The target was dihydrofolate reductase from the Bacteroidota/Chlorobiota group.

Target sequence: MVKEKLKRIIISAVSANGVIGSNNKIPWHSKEELKHFKNTTFGHPVLMGRKTFQSLDNVLEGRLNIVISARKITDKNVLTFSSVGKAYQYLRKNKYEKVYICGGGRIYRNTVRHAEEMIISWMNFNTQGNIYFPKINKAKWKIINEEQFKDFVVKYYLRI

Starting nanobody, numbered sequentially along the chain: QVQLQESGGGLVQPGGSLRLSCAASGSIDDDNYMGWYRQDPGKGRELVALILDGGKTDYAGSVKGRFTISRDNAKNTVYLEMSSLKPEDTAVYYCNAKLETSWYRTINFWGQGTQVTVSS

The two are predicted to dock like this:
Amino acid sequence: MVKEKLKRIIISAVSANGVIGSNNKIPWHSKEELKHFKNTTFGHPVLMGRKTFQSLDNVLEGRLNIVISARKITDKNVLTFSSVGKAYQYLRKNKYEKVYICGGGRIYRNTVRHAEEMIISWMNFNTQGNIYFPKINKAKWKIINEEQFKDFVVKYYLRI
Amino acid sequence: QVQLQESGGGLVQPGGSLRLSCAASGSIDDDNYMGWYRQDPGKGRELVALILDGGKTDYAGSVKGRFTISRDNAKNTVYLEMSSLKPEDTAVYYCNAKLETSWYRTINFWGQGTQVTVSS
């Protein structure tokens, strides 16, 4: 039997009141959190929605950039798929071990039901915004590790 | 202001070795990528190697196993050890530093380039 070897990992930064965005932008700045994101994802595929990708100044270098979009994005370092399922099929066929799911809100909502892990940076402040991280069902998720930073705590979740 | 100064280029025979160095002056060391790109005449710059301040690396497929990137964060210097050089490695090699100041902004700094020529 072929076990599924692709581990699907949500990674996100979330305010204390659950905000991940305001008008398609992250409404805060944390250099330490950006460094955590970079160090965690480097060398692995990253998967995001079109609007999240378009908000970047540059592709996420050192990582295979996967964008969910009906339109192909012309960049040799970017792969485009019309659905998350098609992206997973590609990654399994090419024997990738992990994919980090990086948002935005629609992508998180569509992937939380099948991700095996989540790595969430909980910022220590509230902020105003109109895009929220999906409600976490505590019956389906166990915190297995925490890492404290000055302005946030990273919590590592495993699906029960 | 950040300035990048490459050194170590030159003429070498096929199969030979070179070591490139790139010294950075100014404040660029936190949360950055450093790396090497190369450019043939009439073509765009292509990635050769990247290294994070934590030491993780990424290489172009064409140089994997022959080139090694390393960095000394205390000196703000990155090195490219090139071995088993081939004529197709002939190019101008550029040092690059990228400073990600936010999710939405990356500042790029480039050196002026150093020529590597592999020829019999």

All structures and binding changes described here were predicted by a computational model, not observed in experiments.

The first candidate, W103Y in the binder's CDR3, left predicted binding about the same. Tryptophan had rested against target I26, F37 and L56 and hydrogen-bonded to S55. Tyrosine kept I26, met L34 and bonded to E33 instead, apparently an even trade. The starting design remained the parent sequence.

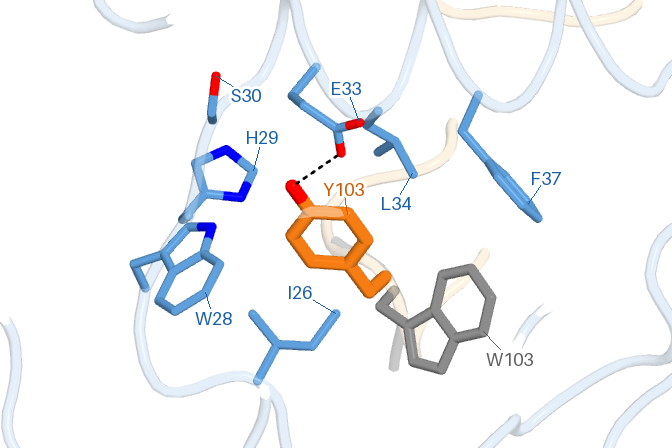
W103Y near target I26, E33, L34 and F37, with the old side chain gray, the new one orange and target residues blue. Only one of the repeated predictions is pictured each time, with dashes for its possible hydrogen bonds; only those that persist from model to model count as bonds in the text.

L52I, in CDR2, was predicted to strengthen binding and became the parent sequence. Both side chains lay against target K38 and F42, but neighboring binder D53 gained a salt bridge to K38. Branching closer to the backbone may have settled the loop while preserving its nonpolar contact.

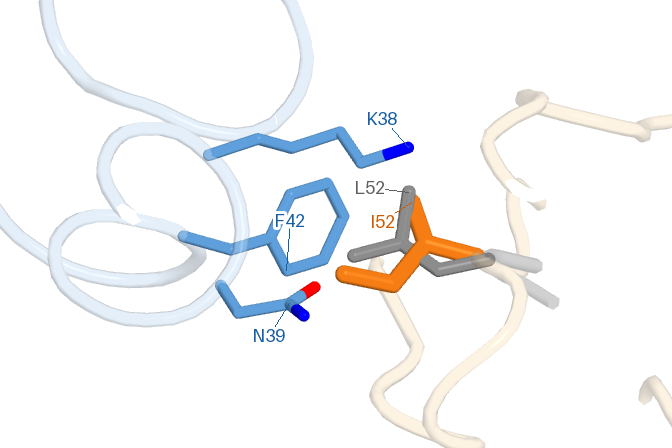
L52I beside target K38, N39 and F42.

The modelled interface deteriorated with W103Q, which was not kept. Of tryptophan's target partners, I26, F37, S55 and L56, glutamine retained only I26, and binder D53 lost its bridge to target K38. A smaller, polar side chain probably covered this largely hydrophobic site poorly.

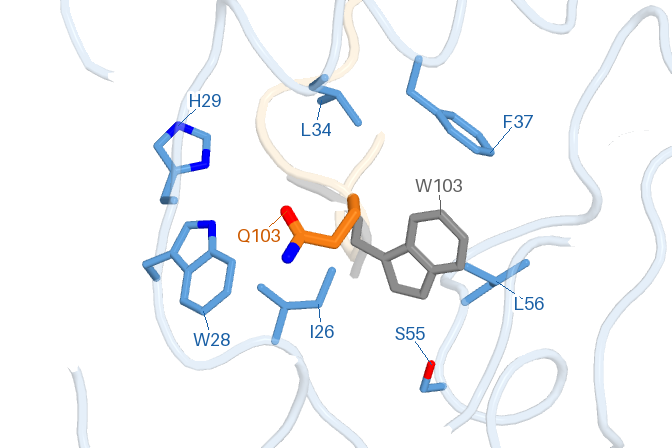
W103Q with target I26, F37, S55 and L56.

Y104W, in CDR3, gave a far poorer predicted binder and was dropped. Tyrosine had touched target K25 and S55 and hydrogen-bonded to the backbone of I26, whereas tryptophan merely leaned on I26. Binder W103 also lost its bond to target S55, although it reached L34. The bulkier ring apparently could not reproduce tyrosine's fit and hydroxyl bond.

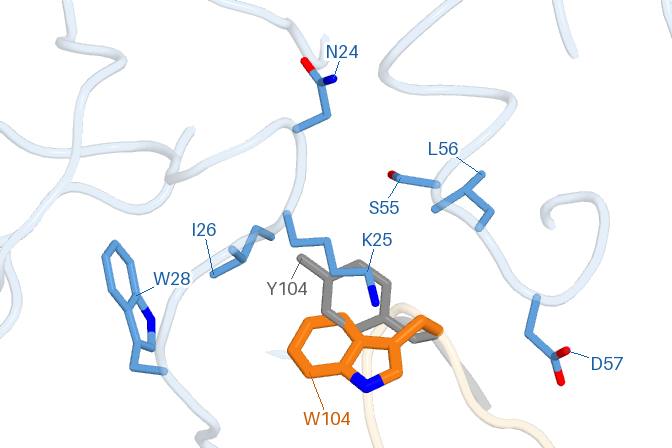
Y104W near target K25, I26 and S55.

The candidate carrying E100L was less likely to bind, by the model, and the parent sequence stood. This CDR3 glutamate had only grazed target L34, K38 and R63, and leucine made no lasting contact. Such faint contacts explained little, though an acid may be favored near that lysine and arginine.

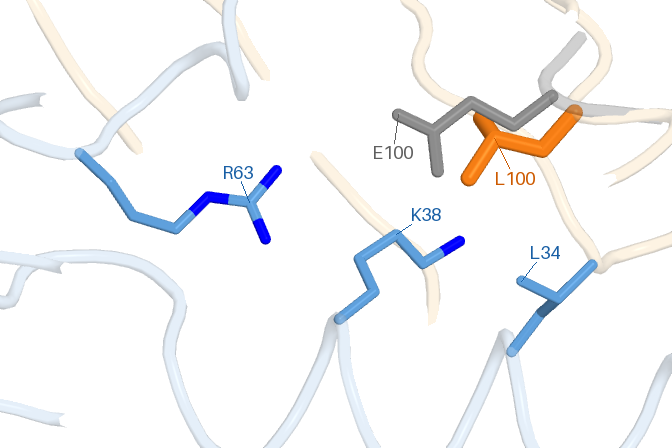
E100L with target L34, K38 and R63.

I52P was predicted to weaken binding sharply and was discarded. Isoleucine had sat against target K38 and F42; with proline, the model could not place the binder reliably. Proline restricts the backbone and lacks an amide hydrogen, so it may have distorted CDR2.

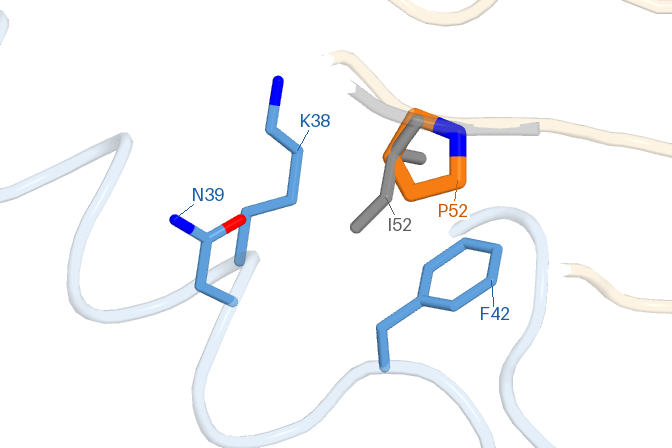
I52P beside target K38, N39 and F42.

With W103F, the modelled interface was essentially as good as before, and the change was not adopted. Phenylalanine gave up the hydrogen bond to target S55 but kept I26, F37 and L56 and added T52. Binder Y104 also gained a backbone-to-backbone bond with target D57. An aromatic ring at 103 therefore seemed to matter more than the S55 bond.

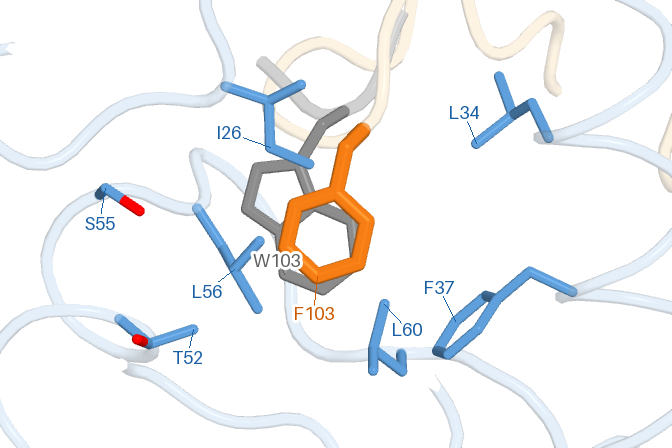
W103F among target I26, F37, T52 and L56.

Y33T, in CDR1, made little difference to predicted binding and was not carried forward. Tyrosine had contacted target K38 and F42 and hydrogen-bonded to R63, while threonine bonded only to K38. That lysine's salt bridge shifted from binder D53 to binder E100, and binder W103 lost its bond to target S55. The new pairings may have offset the losses.

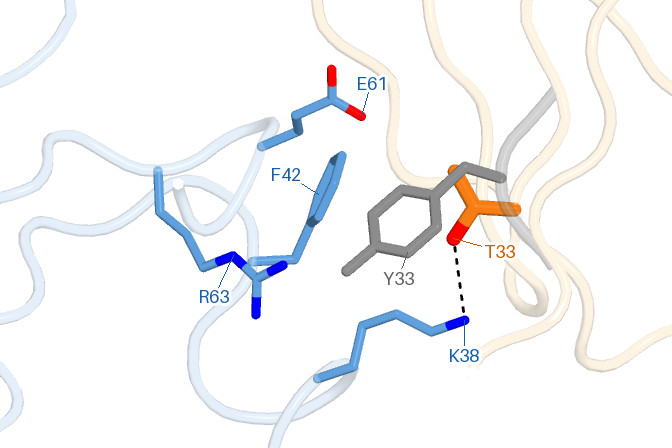
Y33T with target K38, F42 and R63.

Y104L made the binder much less likely to bind, by the model, and was rejected. No dependable arrangement of the complex emerged once tyrosine, with its contacts to target K25, S55 and the I26 backbone, was replaced. Together with Y104W, this suggested that hydrophobic bulk could not stand in for the hydroxyl-bearing ring.

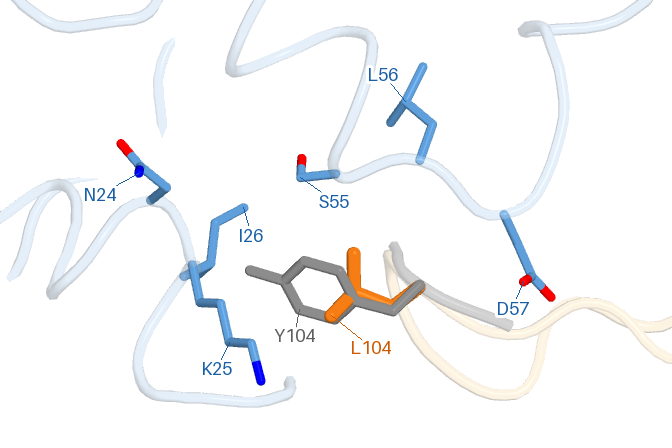
Y104L near target K25, I26 and S55.

Predicted binding held steady with D29E, in CDR1, so the parent sequence was retained. The longer acid turned a glancing contact with target K31 into a salt bridge. Meanwhile, binder W103 lost target S55 and L56 and gained L34. Either these effects cancelled or the bridge, probably exposed to solvent, added little.

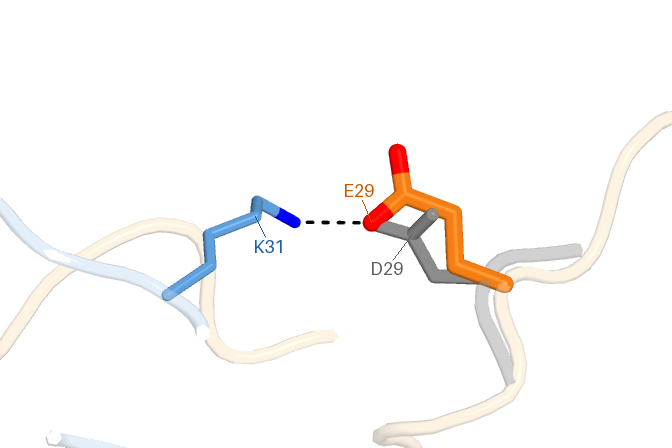
D29E beside target K31.

K56I, in CDR2, produced a much poorer predicted binder and was set aside. Lysine had lain along target F42 and hydrogen-bonded to the backbone of N39; the isoleucine variant could not be positioned with confidence. Lysine's long carbon chain and terminal amine probably served two roles that a short, nonpolar side chain could not combine.

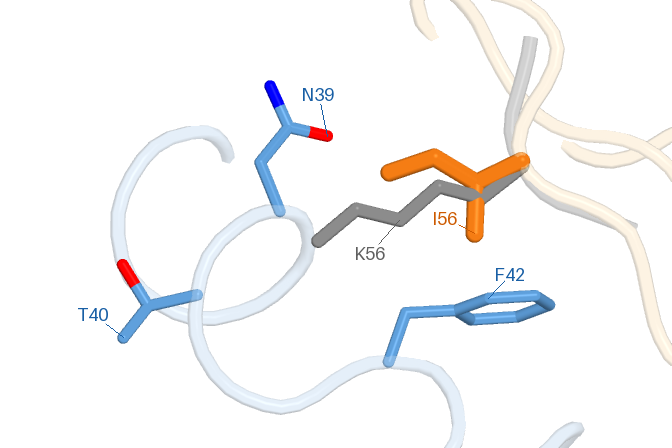
K56I with target N39, T40 and F42.

W103K was predicted to weaken binding and was not retained. Lysine touched target L34 and F37 but lost I26, S55 and L56. Binder Y104 gained the backbone bond to target D57, evidently without making up the loss. Like glutamine, this flexible, polar side chain appeared a poor substitute for an aromatic ring.

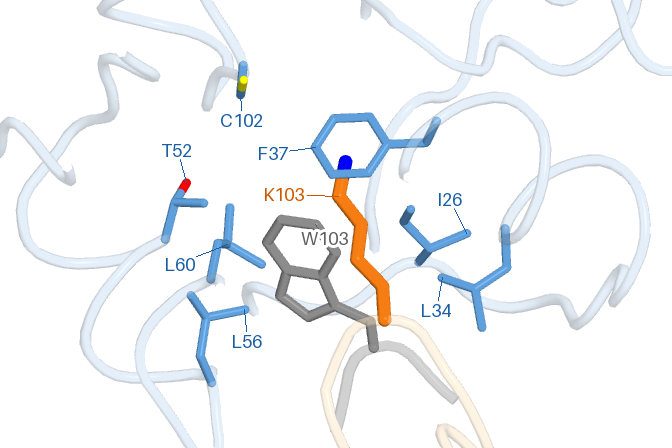
W103K among target I26, L34, F37 and L56.

The modelled interface improved with D58V, in CDR2, which joined L52I in the parent sequence. Valine contacted the same target residues as aspartate, F42 and G62. The gain plausibly came from replacing a charge, which is costly to strip of water, with a nonpolar group beside the phenylalanine ring.

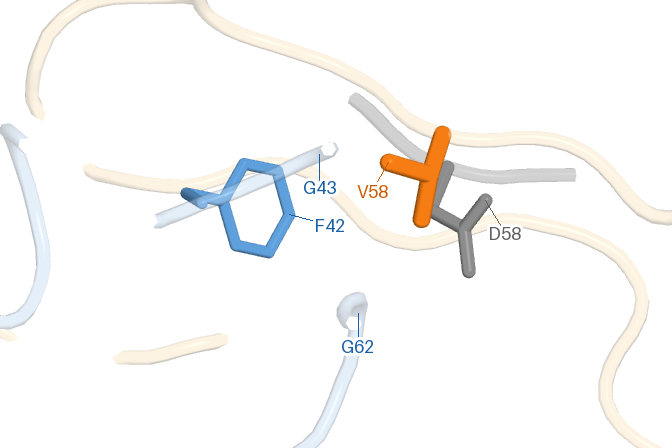
D58V beside target F42, G43 and G62.

Y33I+G54N+W103Y yielded a better predicted binder and became the parent sequence. Binder I33 kept target K38 and F42 but gave up E61 and the hydrogen bond to R63. In CDR2, N54 brushed target N39, where glycine had made no stable contact. Binder Y103 kept target I26 and exchanged F37, T52, L56 and the S55 bond for L34 and a bond to E33, while binder Y104 gained the backbone bond to target D57. No single change could be credited, and W103Y alone had been neutral in the starting design.

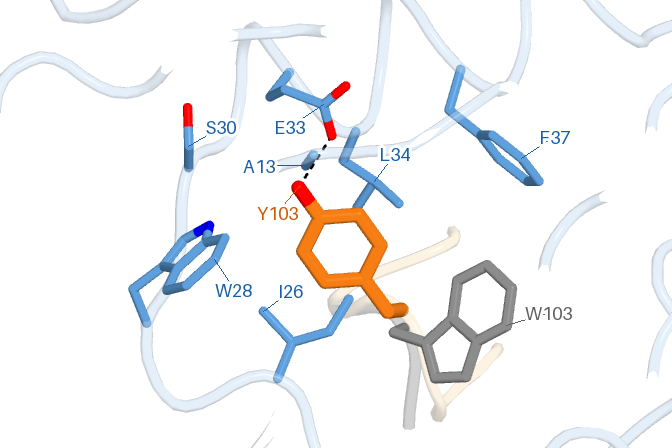
The W103Y change of this candidate, with target I26, E33, L34 and F37.

E100D neither strengthened nor weakened predicted binding appreciably and was not taken up. Glutamate had by now formed a salt bridge with target R63, whereas the shorter aspartate rested against L34. Given the earlier decline with leucine, the negative charge may have mattered more than that particular bridge.

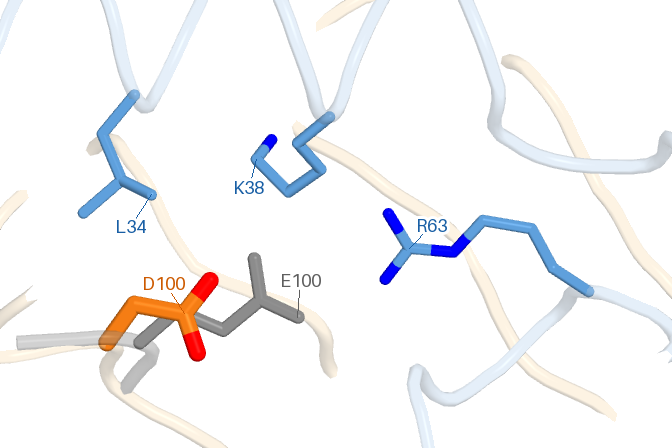
E100D with target L34, K38 and R63.

With I52E+V58L+T101F, the modelled interface deteriorated severely, and the parent sequence was kept. Binder I52 had contacted target N39 and F42, V58 had also met F42, and T101 in CDR3 had skimmed target H29 and L34. The model found no reliable placement for this candidate. A charge beside F42 was a plausible cause, but crowding by the larger residues at 58 or 101 could not be excluded.

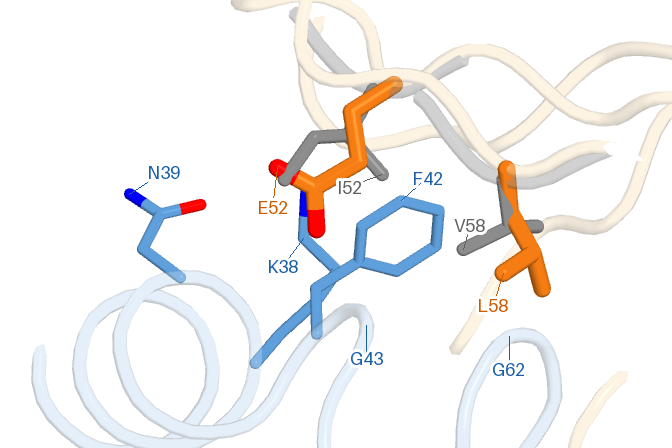
The I52E and V58L changes near target N39, F42 and G62.

I33D was predicted to weaken binding greatly and was not adopted. Aspartate formed a salt bridge with target K38 but lost F42, and binder D31 moved its bridging from target K38 to K31 and K35. Because threonine had lost F42 without penalty in an earlier parent sequence, the likelier problem was a negative charge beside this hydrophobic patch and close to target E61.

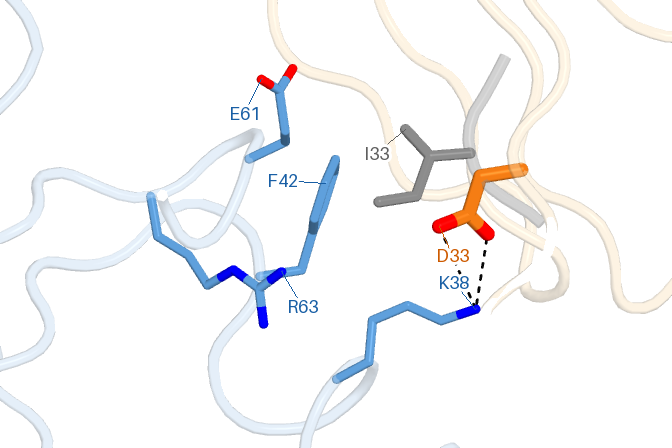
I33D with target K38, F42, E61 and R63.

The best design carried Y33I+L52I+G54N+D58V+W103Y. It was a far better predicted binder than the starting nanobody, and its interface was modelled with confidence.

Final sequence: QVQLQESGGGLVQPGGSLRLSCAASGSIDDDNIMGWYRQDPGKGRELVALIIDNGKTVYAGSVKGRFTISRDNAKNTVYLEMSSLKPEDTAVYYCNAKLETSYYRTINFWGQGTQVTVSS

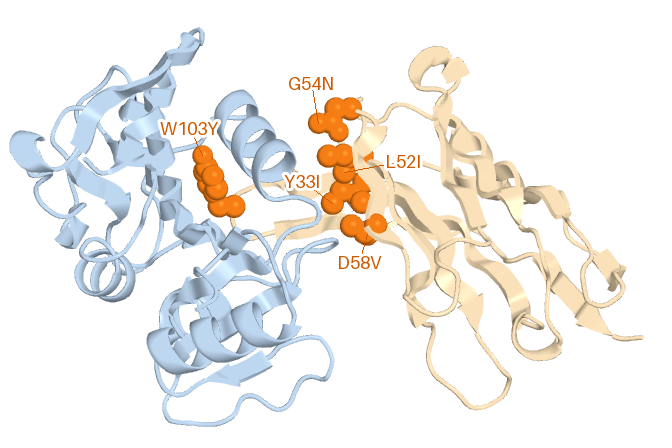
The whole final complex, with the target pale blue, the binder pale orange and side chains that differ from the start as orange spheres.

For this target, the predictions favored nonpolar cover around F42, supplied by binder I33, L50, I52 and V58, with lysine at binder 56 reaching the target's N39 backbone. In CDR3, they favored an aromatic residue at 103 against target I26 and its hydrophobic neighbors, and specifically tyrosine at 104, bonded to the I26 backbone. Binder acids at 29, 31, 53 and 100 complemented target K31, K35, K38 and R63, although only 29 and 100 were varied. Binder Y37 and K98 met target E61, and T106 met D57, but these positions were untested.

The predictions argued against acids at binder 33 or 58, proline at 52, isoleucine at 56, leucine at 100, glutamine or lysine at 103, and tryptophan or leucine at 104. A new salt bridge did not by itself ensure better predicted binding.